# Nanobody substitutions against a DUF465 domain-containing protein

The target was a DUF465 domain-containing protein from Alphaproteobacteria.

Target sequence: MNARSDISMKTDEVLRVELEVFRREHADLDAAISALQERSAADQLTLQRLKKQKLLLKDKIAQIEDRLTPDIIA

Starting nanobody (both chains numbered sequentially): DVQLVESGGGLVQPGGSLRLSCAYSGSSSKILMMDWYRQAPGKERELVAGIIILAPGLADSTNYADSVKGRFTISRDSAKNTVYLQMNSLKPEDTAVYYCNALALSGGRLYHYWGQGTQVTVSS

A model of the two together, with the target as the first chain:
Amino acid sequence: MNARSDISMKTDEVLRVELEVFRREHADLDAAISALQERSAADQLTLQRLKKQKLLLKDKIAQIEDRLTPDIIA
Amino acid sequence: DVQLVESGGGLVQPGGSLRLSCAYSGSSSKILMMDWYRQAPGKERELVAGIIILAPGLADSTNYADSVKGRFTISRDSAKNTVYLQMNSLKPEDTAVYYCNALALSGGRLYHYWGQGTQVTVSS
């Protein structure tokens, strides 16, 4: 099963709780990346690892936001 | 404020297995990443395996040095505040002091914490 299948099996209440947690995780990764970018190039592998995780988390957040945001009908 | 204690090192024959443990403690920092490094005599310290620690509902992310892929497995037990390195099919080239490292975020700043190291010796 993939992440989209798992999201569709959860209630909106569960997804709202997860969204707040995932947004906090994303903000922490963003802060870590920013702090590393102010340091020497010796941290480039760590930076790459954190950036990859930030992108994956951004995708998960977007999937939840799309589920929770009503489509435009008018 | 994060403390790391490695254990599980020792002497083992080629082809053998060991499991290293890194117990972590400390209260105020968010641990983002736990890595295992090793340093053999006369060589530079090198990354062996790493794990990015994520909230429940997200899978942890792991990575490995090419020289250990398929032989070593990093994992964690959040209930025990411990990261493990399962080392299988050990070779003499794996002989080194193994160090646990934590990357922690506190107040918008990053901190590295290191354990004392545990010796792994692979010899017949």

All structures and binding changes described here were computed, not measured.

## Step 1

Changing the binder's methionine 33 to isoleucine, in CDR1, gave weaker predicted binding than the starting design, which remained the incumbent. Met33 had rested against the target's Thr46, Arg49 and Leu50. The shorter, branched isoleucine missed Thr46, which may have cost it here.

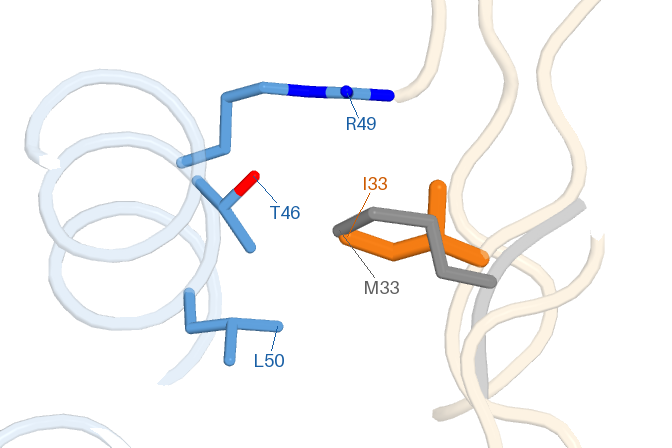
Methionine 33 to isoleucine beside target Thr46, Arg49 and Leu50, with the old side chain gray, the new orange and target residues blue. Dashes in these pictures mark polar contacts in a single prediction; the description keeps to bonds found in a majority of the models.

## Step 2

Swapped into the incumbent, histidine 112 to tyrosine in CDR3 boosted predicted binding and was kept. Histidine had only grazed the target's Arg39, whereas tyrosine packed against it. Aromatic rings suit arginine's flat end group, though that need not explain the gain.

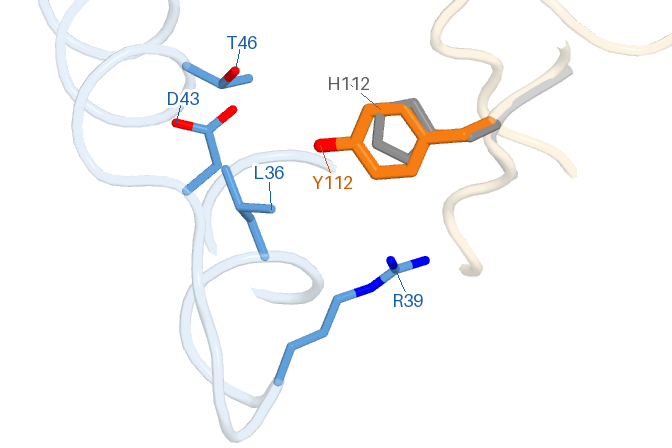
Histidine 112 to tyrosine, with target Leu36, Arg39, Asp43 and Thr46.

## Step 3

The binder bearing leucine 110 to valine, in CDR3, was predicted to engage the target more tightly and became the incumbent. Valine kept leucine's contacts with target Ala32, Ala35 and Leu36 but lost a backbone hydrogen bond to Arg39. The smaller side chain perhaps let its neighbors settle closer: binder Leu105 reached target Ala31, and binder Tyr112 reached Leu36.

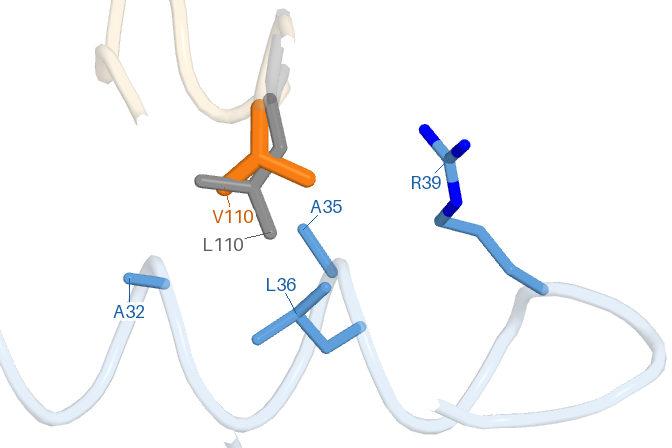
Leucine 110 to valine, with target Ala32, Ala35, Leu36 and Arg39.

## Step 4

With lysine 30 to arginine in CDR1, the binder was expected to track the incumbent closely, and lysine stayed. Both residues formed salt bridges with the target's Glu25 and Asp28, although arginine did not pack against Asp28. Either positive side chain apparently suited this acidic pair.

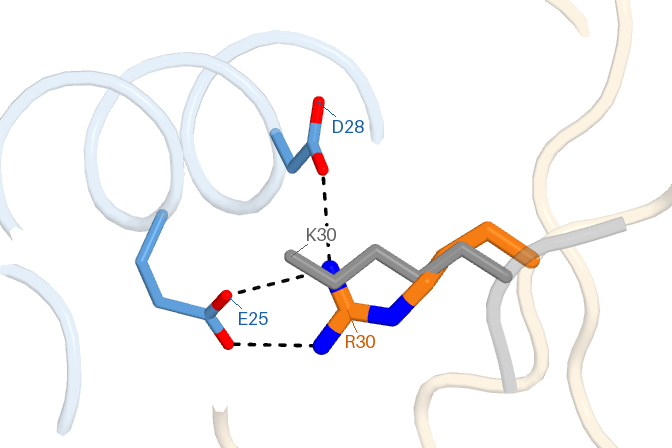
Lysine 30 to arginine, with target Glu25 and Asp28.

## Step 5

Combining proline 56 to serine (CDR2) with leucine 103 to proline (CDR3) weakened predicted binding greatly. Both positions touched the target only lightly, before and after. However, binder Lys30 lost its salt bridge to target Glu25 and approached the like-charged Arg24, while binder Leu54 and Asn63 stopped packing on target Gln53 and Arg49. Proline restricts the backbone, so either substitution could have reshaped a loop.

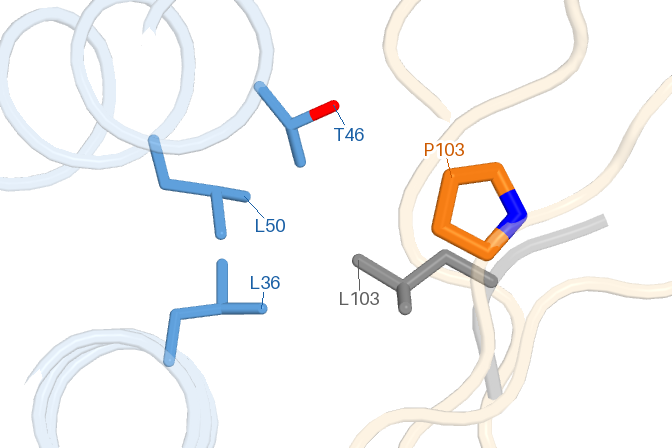
Leucine 103 to proline, with target Leu36, Thr46 and Leu50.

## Step 6

The variant with leucine 58 to tryptophan, in CDR2, bound less strongly than the incumbent in the model. Both side chains lay against the target's Phe22 and Leu57, so the contacts did not explain the drop. The bulky ring may have fitted this hydrophobic patch less comfortably.

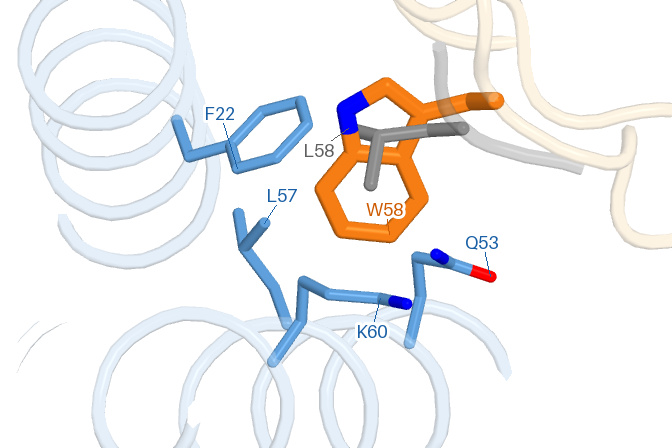
Leucine 58 to tryptophan, with target Phe22, Gln53, Leu57 and Lys60.

## Step 7

Introducing leucine 103 to phenylalanine left predicted binding about the same and was not adopted. Leucine had skimmed target Leu36, Thr46 and Leu50; phenylalanine packed against these and Ala32. Binder Val110 gained a backbone hydrogen bond to target Arg39 while Tyr112 stopped packing there, so gains and losses may have canceled.

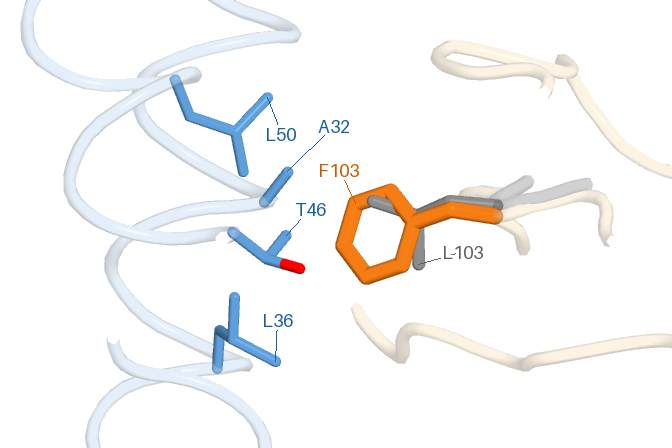
Leucine 103 to phenylalanine, with target Ala32, Leu36, Thr46 and Leu50.

## Step 8

The binder carrying alanine 55 to histidine, in CDR2, was predicted to hold the target less tightly. Alanine had sat against target Glu25. Histidine leaned on Val21 instead and contacted Glu25 through a backbone hydrogen bond. Possibly the small methyl group simply fitted better.

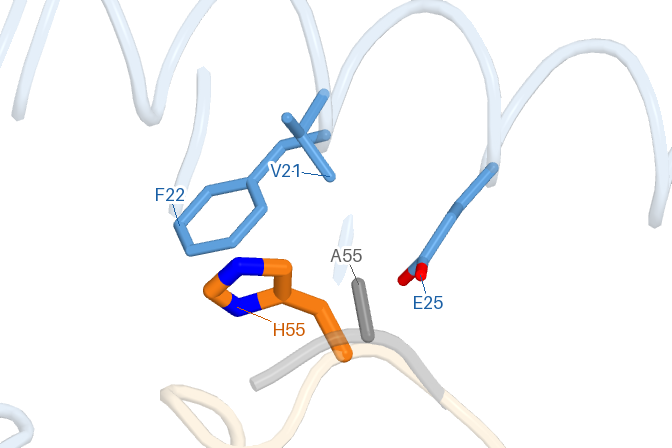
Alanine 55 to histidine, with target Val21, Phe22 and Glu25.

## Step 9

With glycine 50 to phenylalanine in CDR2, the binder was expected to fall far short of the incumbent. Glycine had lain at the edge of the target's Arg49, and the variant could not be placed reliably on the target. There was probably no room for a ring.

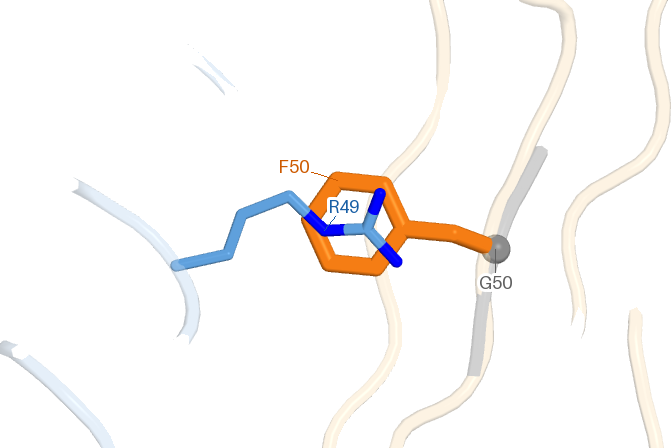
Glycine 50 to phenylalanine, laid onto the earlier design's pose beside target Arg49.

## Step 10

Pairing leucine 54 to isoleucine with glycine 57 to proline, both in CDR2, gave about the same predicted binding, so neither was kept. Isoleucine preserved the contact with target Gln53. Proline packed against target Glu18 and Phe22, where glycine had only brushed Phe22, without evident net benefit.

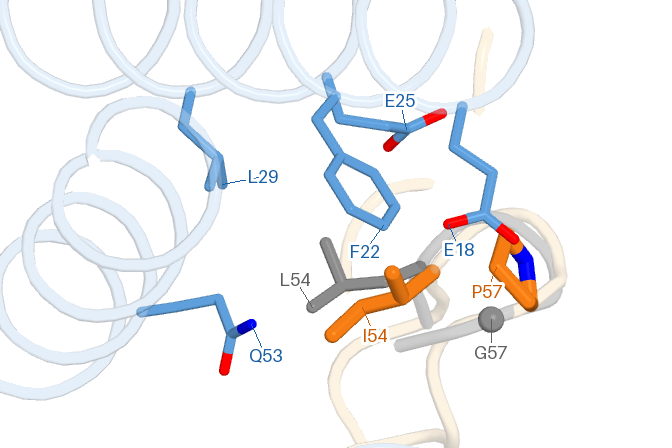
Leucine 54 to isoleucine and glycine 57 to proline, with target Glu18, Phe22, Glu25, Leu29 and Gln53.

## Step 11

The variant with isoleucine 53 to leucine, in CDR2, bound about as strongly as the incumbent in the model and was set aside. These similar hydrophobic residues each made only marginal contact with target Glu25.

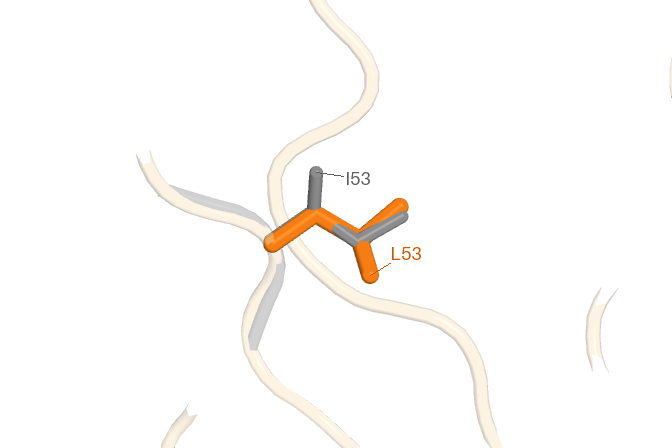
Isoleucine 53 to leucine, with no target residue close enough to be drawn.

## Step 12

Swapping tyrosine 112 to threonine hardly altered predicted binding, and tyrosine stayed. Threonine gave up packing against target Leu36 and Arg39 and a hydrogen bond to Asp43. Its neighbors may have compensated: binder Leu103 settled onto Leu36, and Val110 made a backbone hydrogen bond to Arg39.

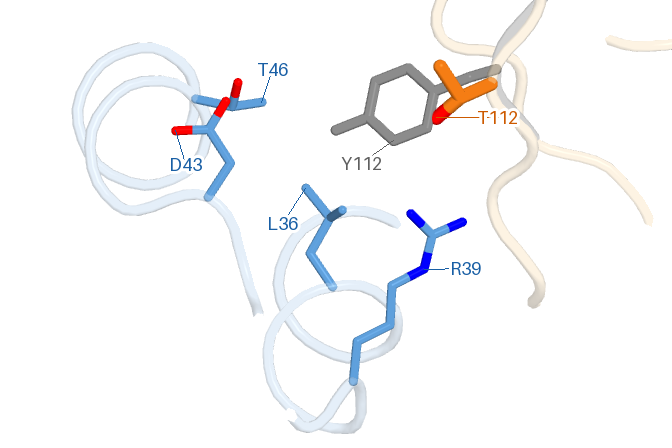
Tyrosine 112 to threonine, with target Leu36, Arg39, Asp43 and Thr46.

## Step 13

The binder bearing methionine 33 to isoleucine plus glycine 108 to lysine (CDR3) was predicted to engage the target more tightly and became the incumbent. Ile33 again kept target Arg49 and Leu50 but lost Thr46, while Lys108, like glycine, merely grazed target Ala35. Binder Leu54 moved from target Gln53 to Glu25, Ser61 packed against Gln53, and Asn63 stopped packing on Arg49.

These shifts offered no clear explanation. Isoleucine alone had done worse in step 1, but in a different background, and lysine was not tried alone, so the credit belonged to the pair.

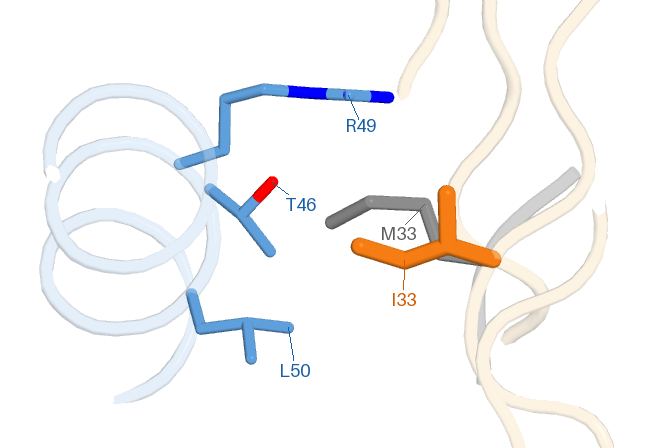
Methionine 33 to isoleucine, with target Thr46, Arg49 and Leu50.

## Step 14

With isoleucine 52 to alanine and glycine 57 to arginine in CDR2, the binder was expected to underperform the incumbent. Alanine kept target Gln53 but no longer reached Arg49, while arginine gained packing against target Phe22. Binder Lys30 and Ala55 both lost their hold on target Glu25, suggesting that the pair disturbed the wider fit.

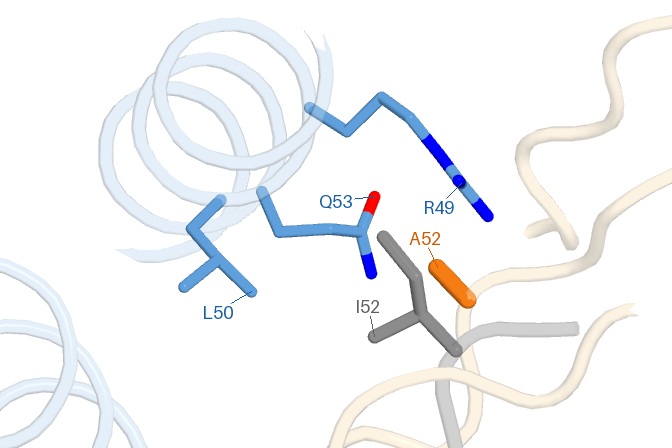
Isoleucine 52 to alanine, with target Arg49, Leu50 and Gln53.

## Step 15

Making leucine 54 to phenylalanine together with arginine 109 to lysine (CDR3) reduced predicted binding. Phenylalanine extended leucine's contact with target Glu25 to Asp28 and Leu29, but binder Ala55 came off Glu25. Position 109 stayed barely in reach of target Ala35. Crowding by the ring was plausible, though the effects were not separated.

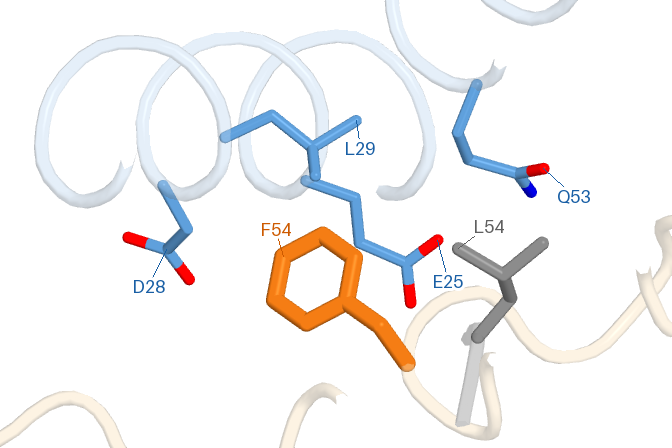
Leucine 54 to phenylalanine, with target Glu25, Asp28, Leu29 and Gln53.

## Step 16

The variant with lysine 30 to asparagine and glycine 50 to tryptophan bound far less strongly in the model, with no dependable binding orientation. Neutral asparagine could not replace the salt bridges to target Glu25 and Asp28. Given step 9, though, bulk near target Arg49 might have been enough by itself.

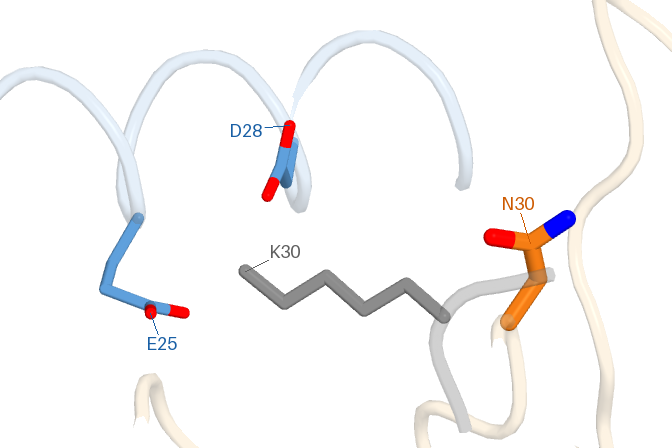
Lysine 30 to asparagine, with target Glu25 and Asp28.

## Step 17

Swapped in together, leucine 58 to aspartate and valine 110 to threonine sharply impaired predicted binding. Aspartate abandoned the target's Phe22 and Leu57, as might be expected of a charge facing a greasy patch. Threonine lost target Ala35 but gained hydrogen bonds to Arg39. Binder Lys30 also lost its salt bridge to target Glu25, and Ser61 its hydrogen bond to Gln53. Either substitution could have contributed.

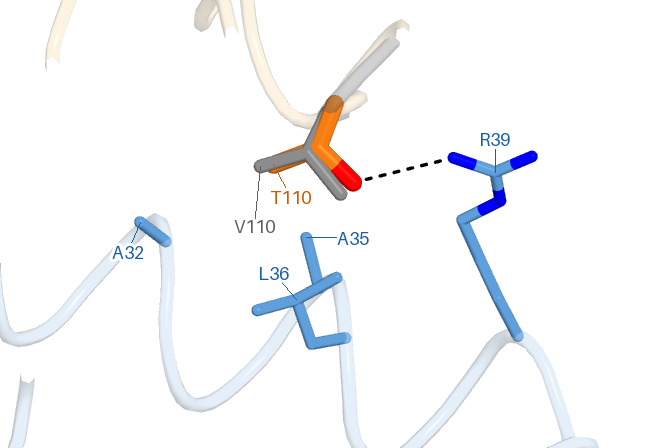
Valine 110 to threonine, with target Ala32, Ala35, Leu36 and Arg39.

## Step 18

The binder bearing tyrosine 112 to phenylalanine was predicted to bind about as tightly as the incumbent, which stayed. The ring still packed against target Leu36 and Arg39, and the lost hydrogen bond to Asp43 appeared dispensable.

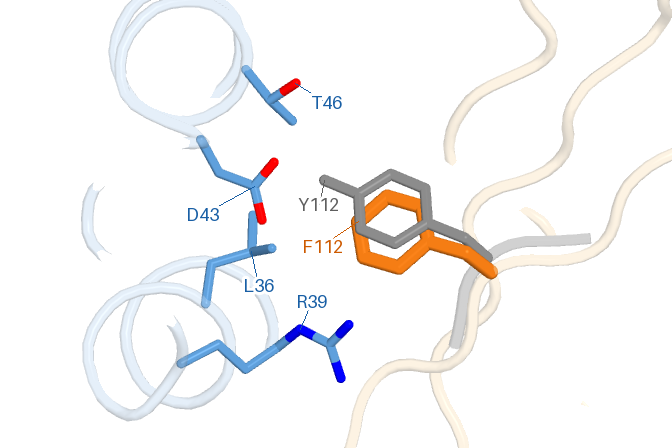
Tyrosine 112 to phenylalanine, with target Leu36, Arg39, Asp43 and Thr46.

## The best design and what this target wants

The best design came from step 13 and carried Ile33, Lys108, Val110 and Tyr112. It was predicted to bind far better than the start, with a confidently modeled interface.

Final sequence: DVQLVESGGGLVQPGGSLRLSCAYSGSSSKILIMDWYRQAPGKERELVAGIIILAPGLADSTNYADSVKGRFTISRDSAKNTVYLQMNSLKPEDTAVYYCNALALSGKRVYYYWGQGTQVTVSS

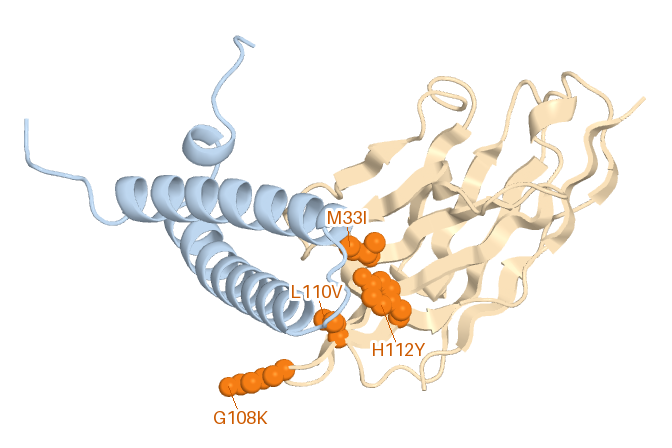
The final complex, with the target pale blue, the binder pale orange and the side chains that differ from the start as orange spheres.

The predictions favored hydrophobic side chains of moderate size along the target's helices: binder Leu58 on target Phe22 and Leu57, Val110 on Ala32, Ala35 and Leu36, and Ile52 on Arg49 and Gln53. Binder Ile33, on target Arg49 and Leu50, was favored only alongside Lys108. Position 112 preferred tyrosine to histidine but later tolerated phenylalanine or threonine.

Lysine or arginine at binder position 30 suited the target's acidic Glu25 and Asp28. Binder Asp35 paired with target Arg49, Ser61 hydrogen-bonded to Gln53, and Leu105 lay against Asp28, Ala31 and Ala32, although these three positions were never varied.

The predictions argued most strongly against large rings at binder position 50, and also disfavored histidine at 55 and tryptophan at 58. Aspartate at 58, proline at 103 and alanine at 52 looked risky, but appeared only in pairs. Extra contacts alone did not reliably improve predicted binding.